Minibinder variants against a bacterial HxlR-type helix-turn-helix protein

This site asks a binder to deal with two kinds of chemistry at once. The target, a bacterial HTH hxlR-type domain-containing protein, presents helices rich in arginine, lysine and glutamate next to a pair of strands and a loop rich in valine and proline. Charged groups are costly to take out of water without a partner, while nonpolar ones need a close fit in shape. The binder is a helical protein of 85 residues. All the structures and binding outcomes here are computed predictions, and none comes from an assay.

Target sequence: MTKKRQAQYSCAMEASISVIGGKWKLPILVRLATGPKRYGELHRSVVGITEKMLTQQLRELEEDQIIQRKIYPVVPPKVEYSFTETGEKLTEVFKALELWGNEIFKPVEA

Starting binder sequence: MSERERRRRELRGLVAIALVDLAGEEPEPGESPDERVRARAHRLAREVYRDDPEFAEALGRELDEASPEEFAEMLRNGRRIAEEQ

In silico complex, binder last:
């Protein structure tokens, strides 16, 4: 089955940016790096995102096979979002970004 | 817990998922908001309970047979569940 958002790209970096780029996808993916999350957990933890935007972003990430949605048949049904096997590979990318950021910037202390 | 009470809890959960799904979709012109949710909940029942088609069918029948007041209650509870989960 062909991905809806797949397009021709001149290099792997452009392709990567098309999949995980934008204002909201990386913040969402960072939250998922610590394990599966429910919708409300994501909505509360990604500050400023609207429900409409969160649903759209999650759908795009699912269509790109970076994350998966699992619905558990319990009472009531439970929905969790998690990385796919492909998405799990982003963990090393996040580690590299964090390492680089820590060397270049000084985070604001809470 | 009775079978009817279990179906009601399941339906509230499915409606919650439906509300979240529909938040990211544009409605068709003239499309009833309540019918959008009902149709999505029908699909979700079949998806979630594909290994128990008799239960999925029972959930669908209860969705179809709900009075307007009963369905309004499902929407209110589903919204609460979606916000809390």
């Amino acid at each position: 089955m062909t991905k809806k958002r797949q397009a021709q790209y001149s290099c792997a970096m452009e392709a990567s940016i098309s999949v995980i780029g934008g204002k909201w996808k990386l913040p969402i993916l960072v939250r998922l790096a610590t394990g599966p999350k429910r919708y409300g957990e994501l909505h509360r933890s990604v500050v400023g995102i609207t429900e409409k935007m969160l649903t759209q972003q999650l759908r795009e990430l699912e269509e790109d096979q970076i994350i998966q949605r699992k619905i558990y048949p319990v009472v009531p049904p439970k929905v969790e979002y998690s990385f796919t096997e492909t998405g799990e590979k982003l963990t090393e990318v996040f580690k590299a970004l964090e390492l680089w950021g820590n060397e270049i910037f000084k985070p604001v202390e809470a | 817990m009775s079978e009817r009470e279990r179906r009601r809890r399941e339906l509230r959960g499915l409606v919650a998922i439906a509300l979240v799904d529909l938040a990211g979709e544009e409605p068709e012109p003239g499309e009833s908001p309540d019918e959008r949710v009902r149709a999505r909940a029908h699909r979700l029942a079949r998806e979630v309970y594909r290994d128990d088609p008799e239960f999925a069918e029972a959930l669908g029948r209860e969705l179809d047979e709900a009075s307007p007041e009963e369905f309004a209650e499902m929407l209110r509870n589903g919204r609460r569940i979606a916000e809390e989960q």

Each design is made from, and compared with, the best one so far, which I call the reference. Mutations are always in the binder. The first reference is the starting sequence, which cannot be placed on the target with confidence.

For the design with L14T in helix 1 and E47M in helix 2, the predicted strength of binding shrinks. One mutation trims a nonpolar side chain and the other removes a charge, but without a reliable pose neither can be tied to a contact.

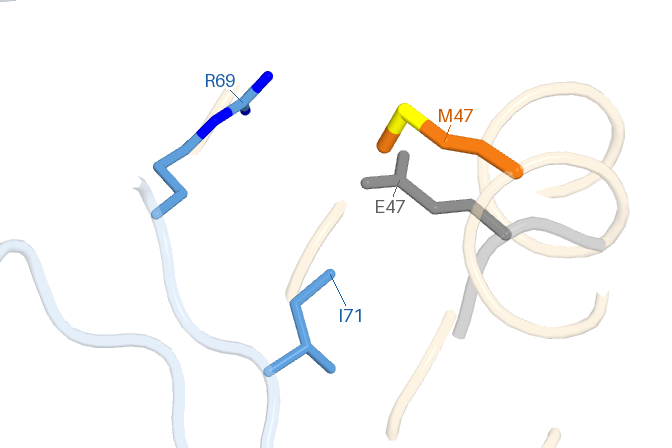
E47M near target R69 and I71, with the old side chain in gray, the new one in orange and target residues in blue. Here and below, any dashes link polar atoms that lie close in one sampled model; the text counts only contacts that most of the models share.

Next is D21E in helix 1, and predicted affinity worsens. The acid keeps its charge and gains a methylene. The binder's placement is uncertain with either residue, so the cause is unclear.

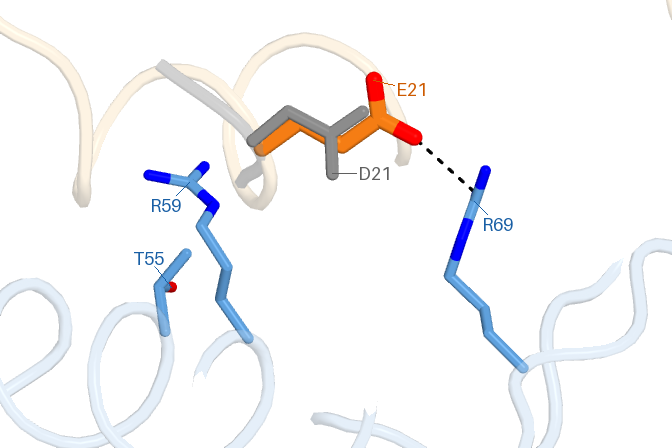
D21E with target T55, R59 and R69.

Setting L44Y in helix 2 against the reference, the advantage in modelled binding goes to the reference. A larger, aromatic side chain with a hydroxyl leaves the complex as poorly defined as before.

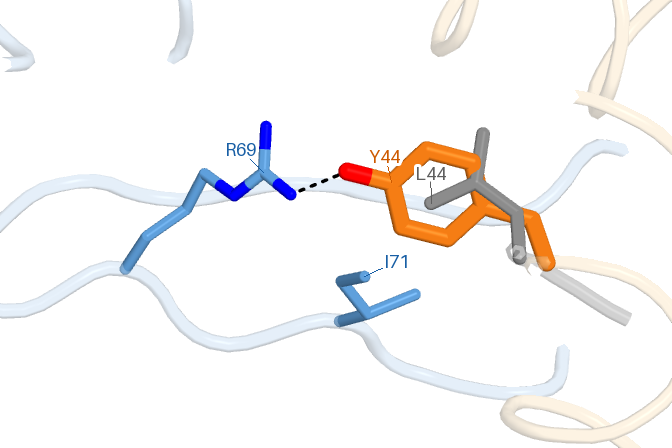
L44Y with target R69 and I71.

With Q85R, at the binder's C terminus, computed binding weakens. A neutral amide becomes a positive charge, and there is still no trustworthy interface to interpret.

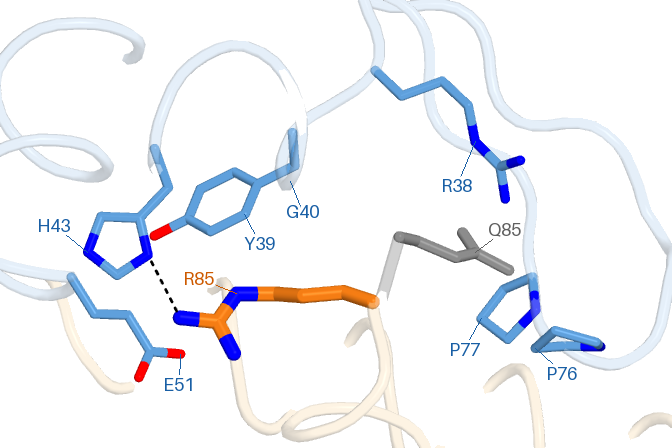
Q85R with target residues including R38, Y39, G40 and E51.

The next design carries I17Y in helix 1, and its expected affinity falls. Exchanging a branched aliphatic side chain for a phenol ring does not settle the binder on the target.

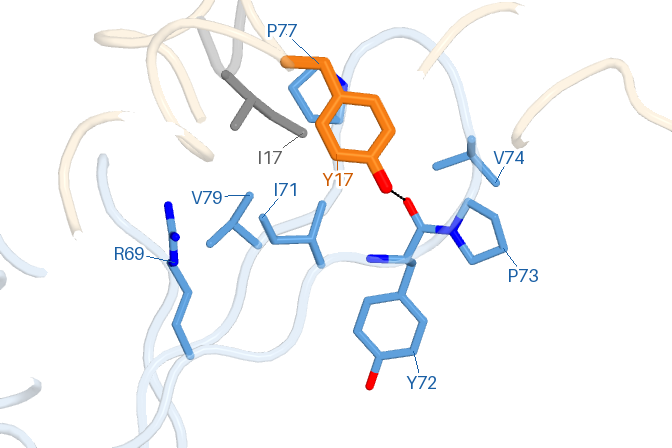
I17Y with target residues including I71, P77 and V79.

Between the reference and a design with E25Q in a loop and E47W in helix 2, predicted binding favors the reference. Two acids give way to an amide and a bulky indole. The pose remains doubtful, and their effects cannot be separated.

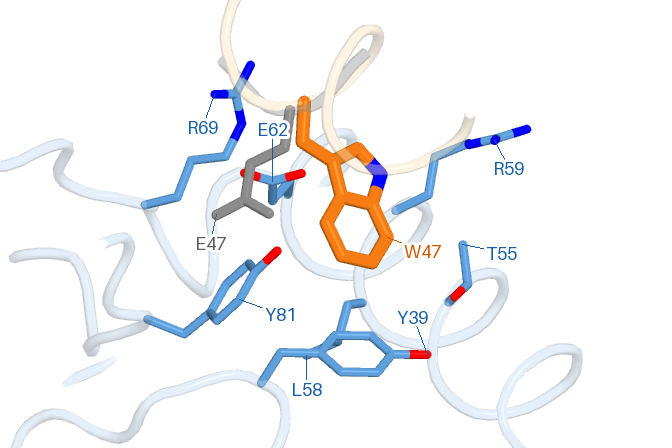
E47W, with the old binder laid onto the new pose, among target residues including Y39, T55, R59 and R69.

For D21S, the modelled strength of binding drops. Both a longer acid and a small neutral residue have now fared worse than aspartate. That may mean length and charge both matter, though no dependable contacts support the idea.

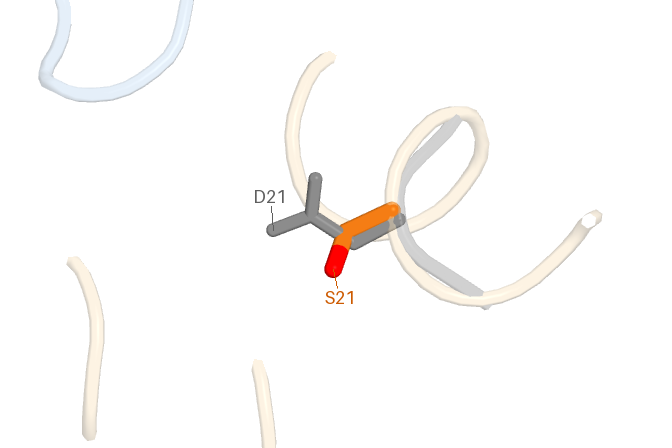
D21S, with the old binder laid onto the new pose and no target residue close enough to draw.

Y49I in helix 2 comes together with Q85I at the terminus, and predicted affinity declines. Both replace a side chain that can hydrogen bond with a purely nonpolar one. Placement stays unresolved, and either could be responsible.

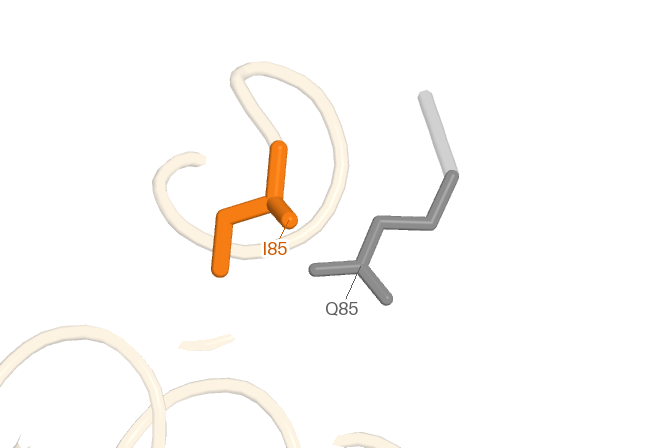
Q85I, with the old binder laid onto the new pose and no target residue within drawing range.

Comparing V48Q in helix 2 with the reference, the reference leads in computed binding. A compact nonpolar residue becomes longer and polar, again without a credible pose to explain the loss.

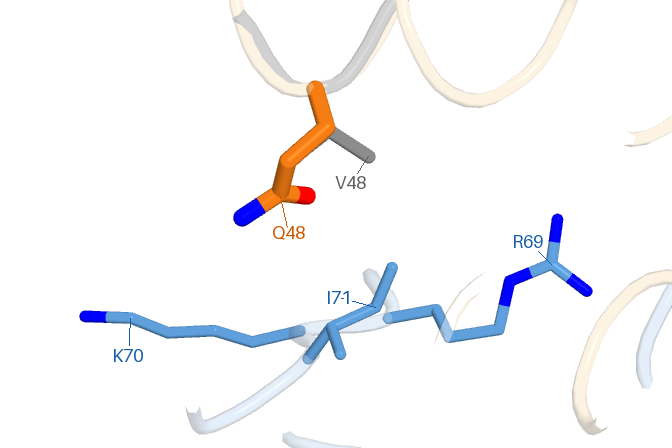
V48Q, with the old binder laid onto the new pose, near target R69, K70 and I71.

With A23E in helix 1, binding is predicted to weaken. The added bulk and negative charge yield no well-defined complex, and the starting sequence is still the reference.

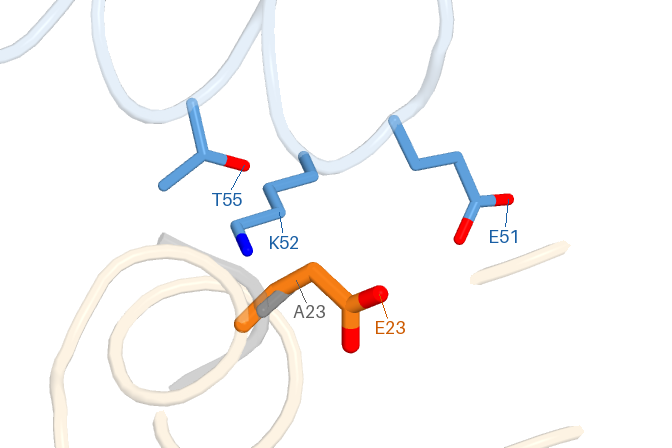
A23E with target E51, K52 and T55.

Next is V20H in helix 1, and predicted affinity improves greatly. With valine the binder has no reliable placement; with histidine it does. H20 rests against target Y39, and its backbone hydrogen bonds to target T55. My inference is that the flat imidazole reaches the tyrosine in a way the short valine cannot, helping to seat the helix. This design becomes the reference.

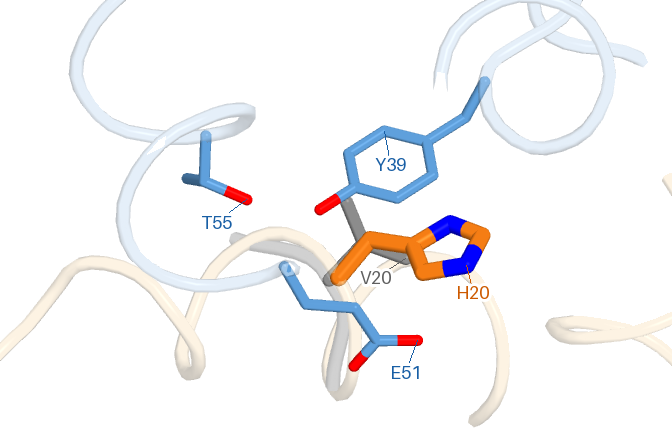
V20H with target Y39, E51 and T55.

Setting H20Y against this new reference, modelled binding favors the reference by a wide margin. The defined pose is lost, and with it the contacts to target Y39 and T55. A ring alone is apparently not enough: valine may be too short and tyrosine too large, or histidine's particular polarity may matter.

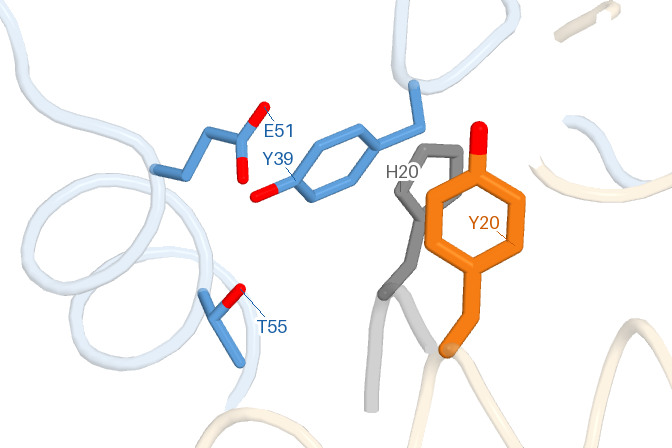
H20Y with target Y39, E51 and T55.

For I17E, the predicted strength of binding shrinks sharply. In the reference, I17 lies against target V79, whereas the glutamate design cannot be placed reliably. A carboxylate here would probably have to shed water beside a nonpolar strand residue that offers nothing in return.

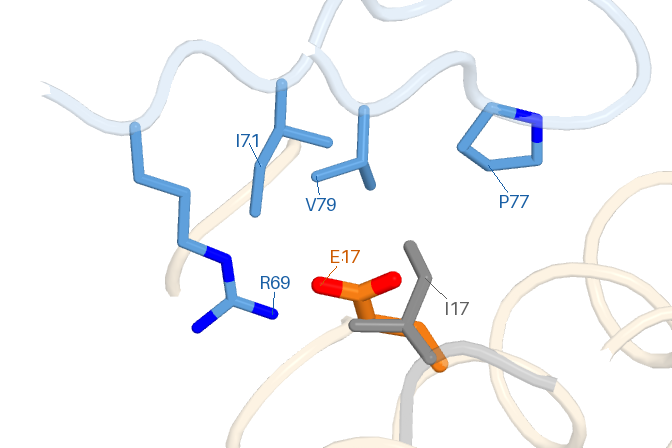
I17E, laid onto the earlier design's pose, with target R69, I71, P77 and V79.

The next design carries L14H, and computed affinity worsens. Leucine sits against target P77, and so does histidine, so the contacts do not explain the difference. A rigid polar ring may simply suit that spot less well.

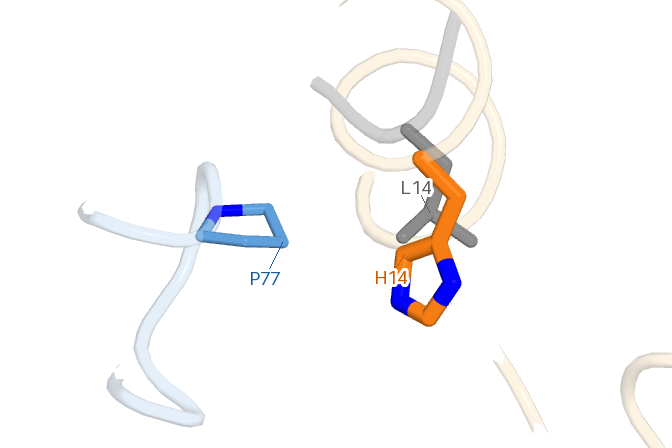
L14H with target P77.

Between the reference and a design with L14S and, in helix 2, A41V, the advantage in predicted binding goes to the new design. Serine only grazes target P77, where leucine packed, and position 41 has no consistent target contact before or after. The gains appear elsewhere: binder R6 now meets target V75, binder R9 meets target P76, and binder I17 meets target P77.

A smaller residue at 14 may let helix 1 settle closer to the target loop, or valine at 41 may adjust the binder's own packing. Neither is tested alone, and the earlier loss with L14T, in another background and paired with E47M, cautions against assuming that smaller is always better. Both mutations are carried forward.

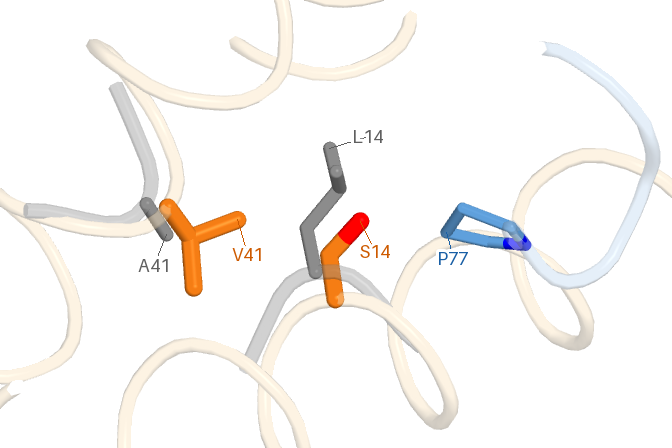
The L14S and A41V design with target P77.

With E10A in helix 1, the modelled strength of binding grows. Glutamate lies against target V75 and P77, which alanine hardly reaches. Binder Y49 gains contact with V75, while binder R9 loses it. Removing a charge from this nonpolar loop plausibly lowers the cost of covering it, and alanine also favors a helix. E10A joins the reference.

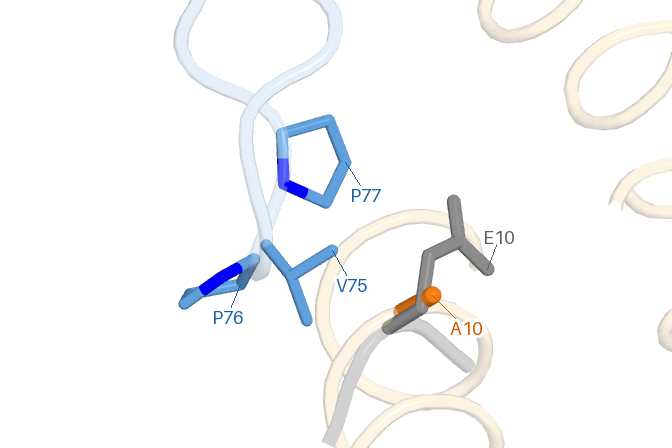
E10A with target V75, P76 and P77.

Next come R6I in helix 1 and Y49L in helix 2, and expected affinity falls steeply. In the reference, R6 leans on target V75, while Y49 covers target P73 and V75 and hydrogen bonds to the backbone of V74. The mutant has no dependable pose. Leucine offers neither tyrosine's broad ring nor its hydroxyl, which is a tempting explanation, but the loss of R6 could matter as well.

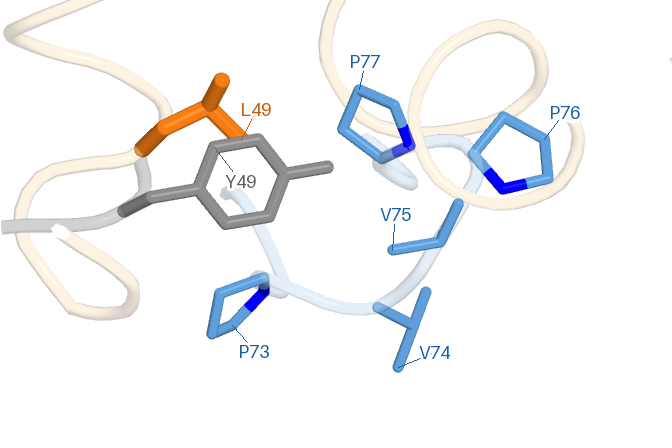
Y49L, laid onto the earlier design's pose, with target P73 through P77.

Comparing a design bearing E25D and V48A with the reference, predicted binding is roughly a tie. Aspartate keeps the salt bridge to target R59 but gives up glutamate's packing against it. Valine at 48 fits against target I71 and P73, whereas alanine only brushes these and P77. Meanwhile binder E47 gains a salt bridge to target R69 and contact with I71, and binder Y49 reaches target P77. These gains may offset the thinner packing. The reference stays as it is.

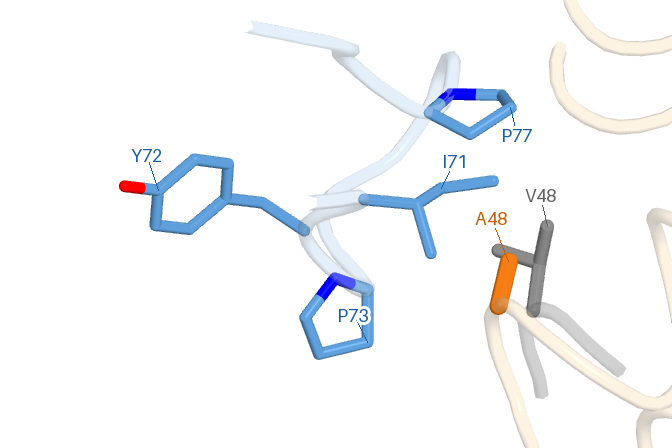
V48A with target I71, Y72, P73 and P77.

The best design overall carries E10A, L14S, V20H and A41V. It is predicted to bind far better than the start, with a confidently modelled interface.

Final binder sequence: MSERERRRRALRGSVAIALHDLAGEEPEPGESPDERVRARVHRLAREVYRDDPEFAEALGRELDEASPEEFAEMLRNGRRIAEEQ

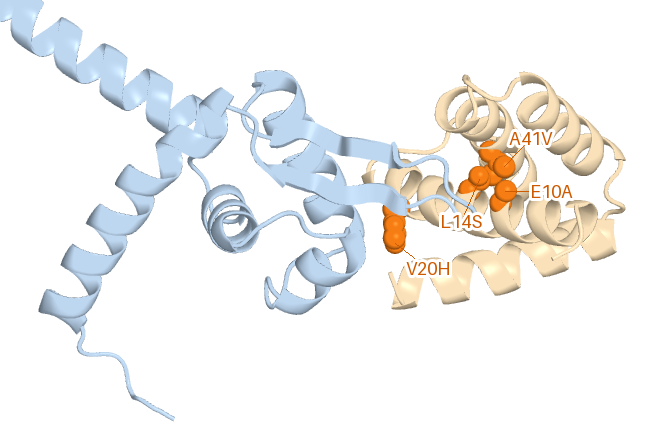
The whole final complex, with the target in pale blue, the binder in pale orange and the side chains that differ from the start as orange spheres.

Against the target's helices, the predictions favor histidine at binder position 20, lying on target Y39, over either valine or tyrosine. Around it the final model pairs opposite charges: binder D21 with R69 on a target strand, binder E25 with target R59, binder E26 with target K52, and binder R79 with target E51. Binder A23 also rests on E51, and the backbones of binder H20, D21 and G24 hydrogen bond to target T55, R59 and Q56, respectively. At the binder's C terminus, E84 hydrogen bonds to target R44, and Q85 to target R38 and G40. Most of these contacts are not tested individually in a defined pose, nor is the possibly repulsive approach of binder R40 to target R59.

Against the target's strands and loop, the predictions favor nonpolar surface: binder I17 on target P77 and V79, binder V48 on target I71 and P73, and binder R6, Y49 and F55 around target V75, with the tyrosine also hydrogen bonding to the loop's backbone. They favor alanine over glutamate at 10, and serine at 14 when accompanied by valine at 41, and they tolerate shortening 25 and 48 together. What they argue against is an acid at 10 or 17 facing this nonpolar patch, histidine at 14, a ring as large as tyrosine at 20, and replacing R6 and Y49 together with aliphatic residues.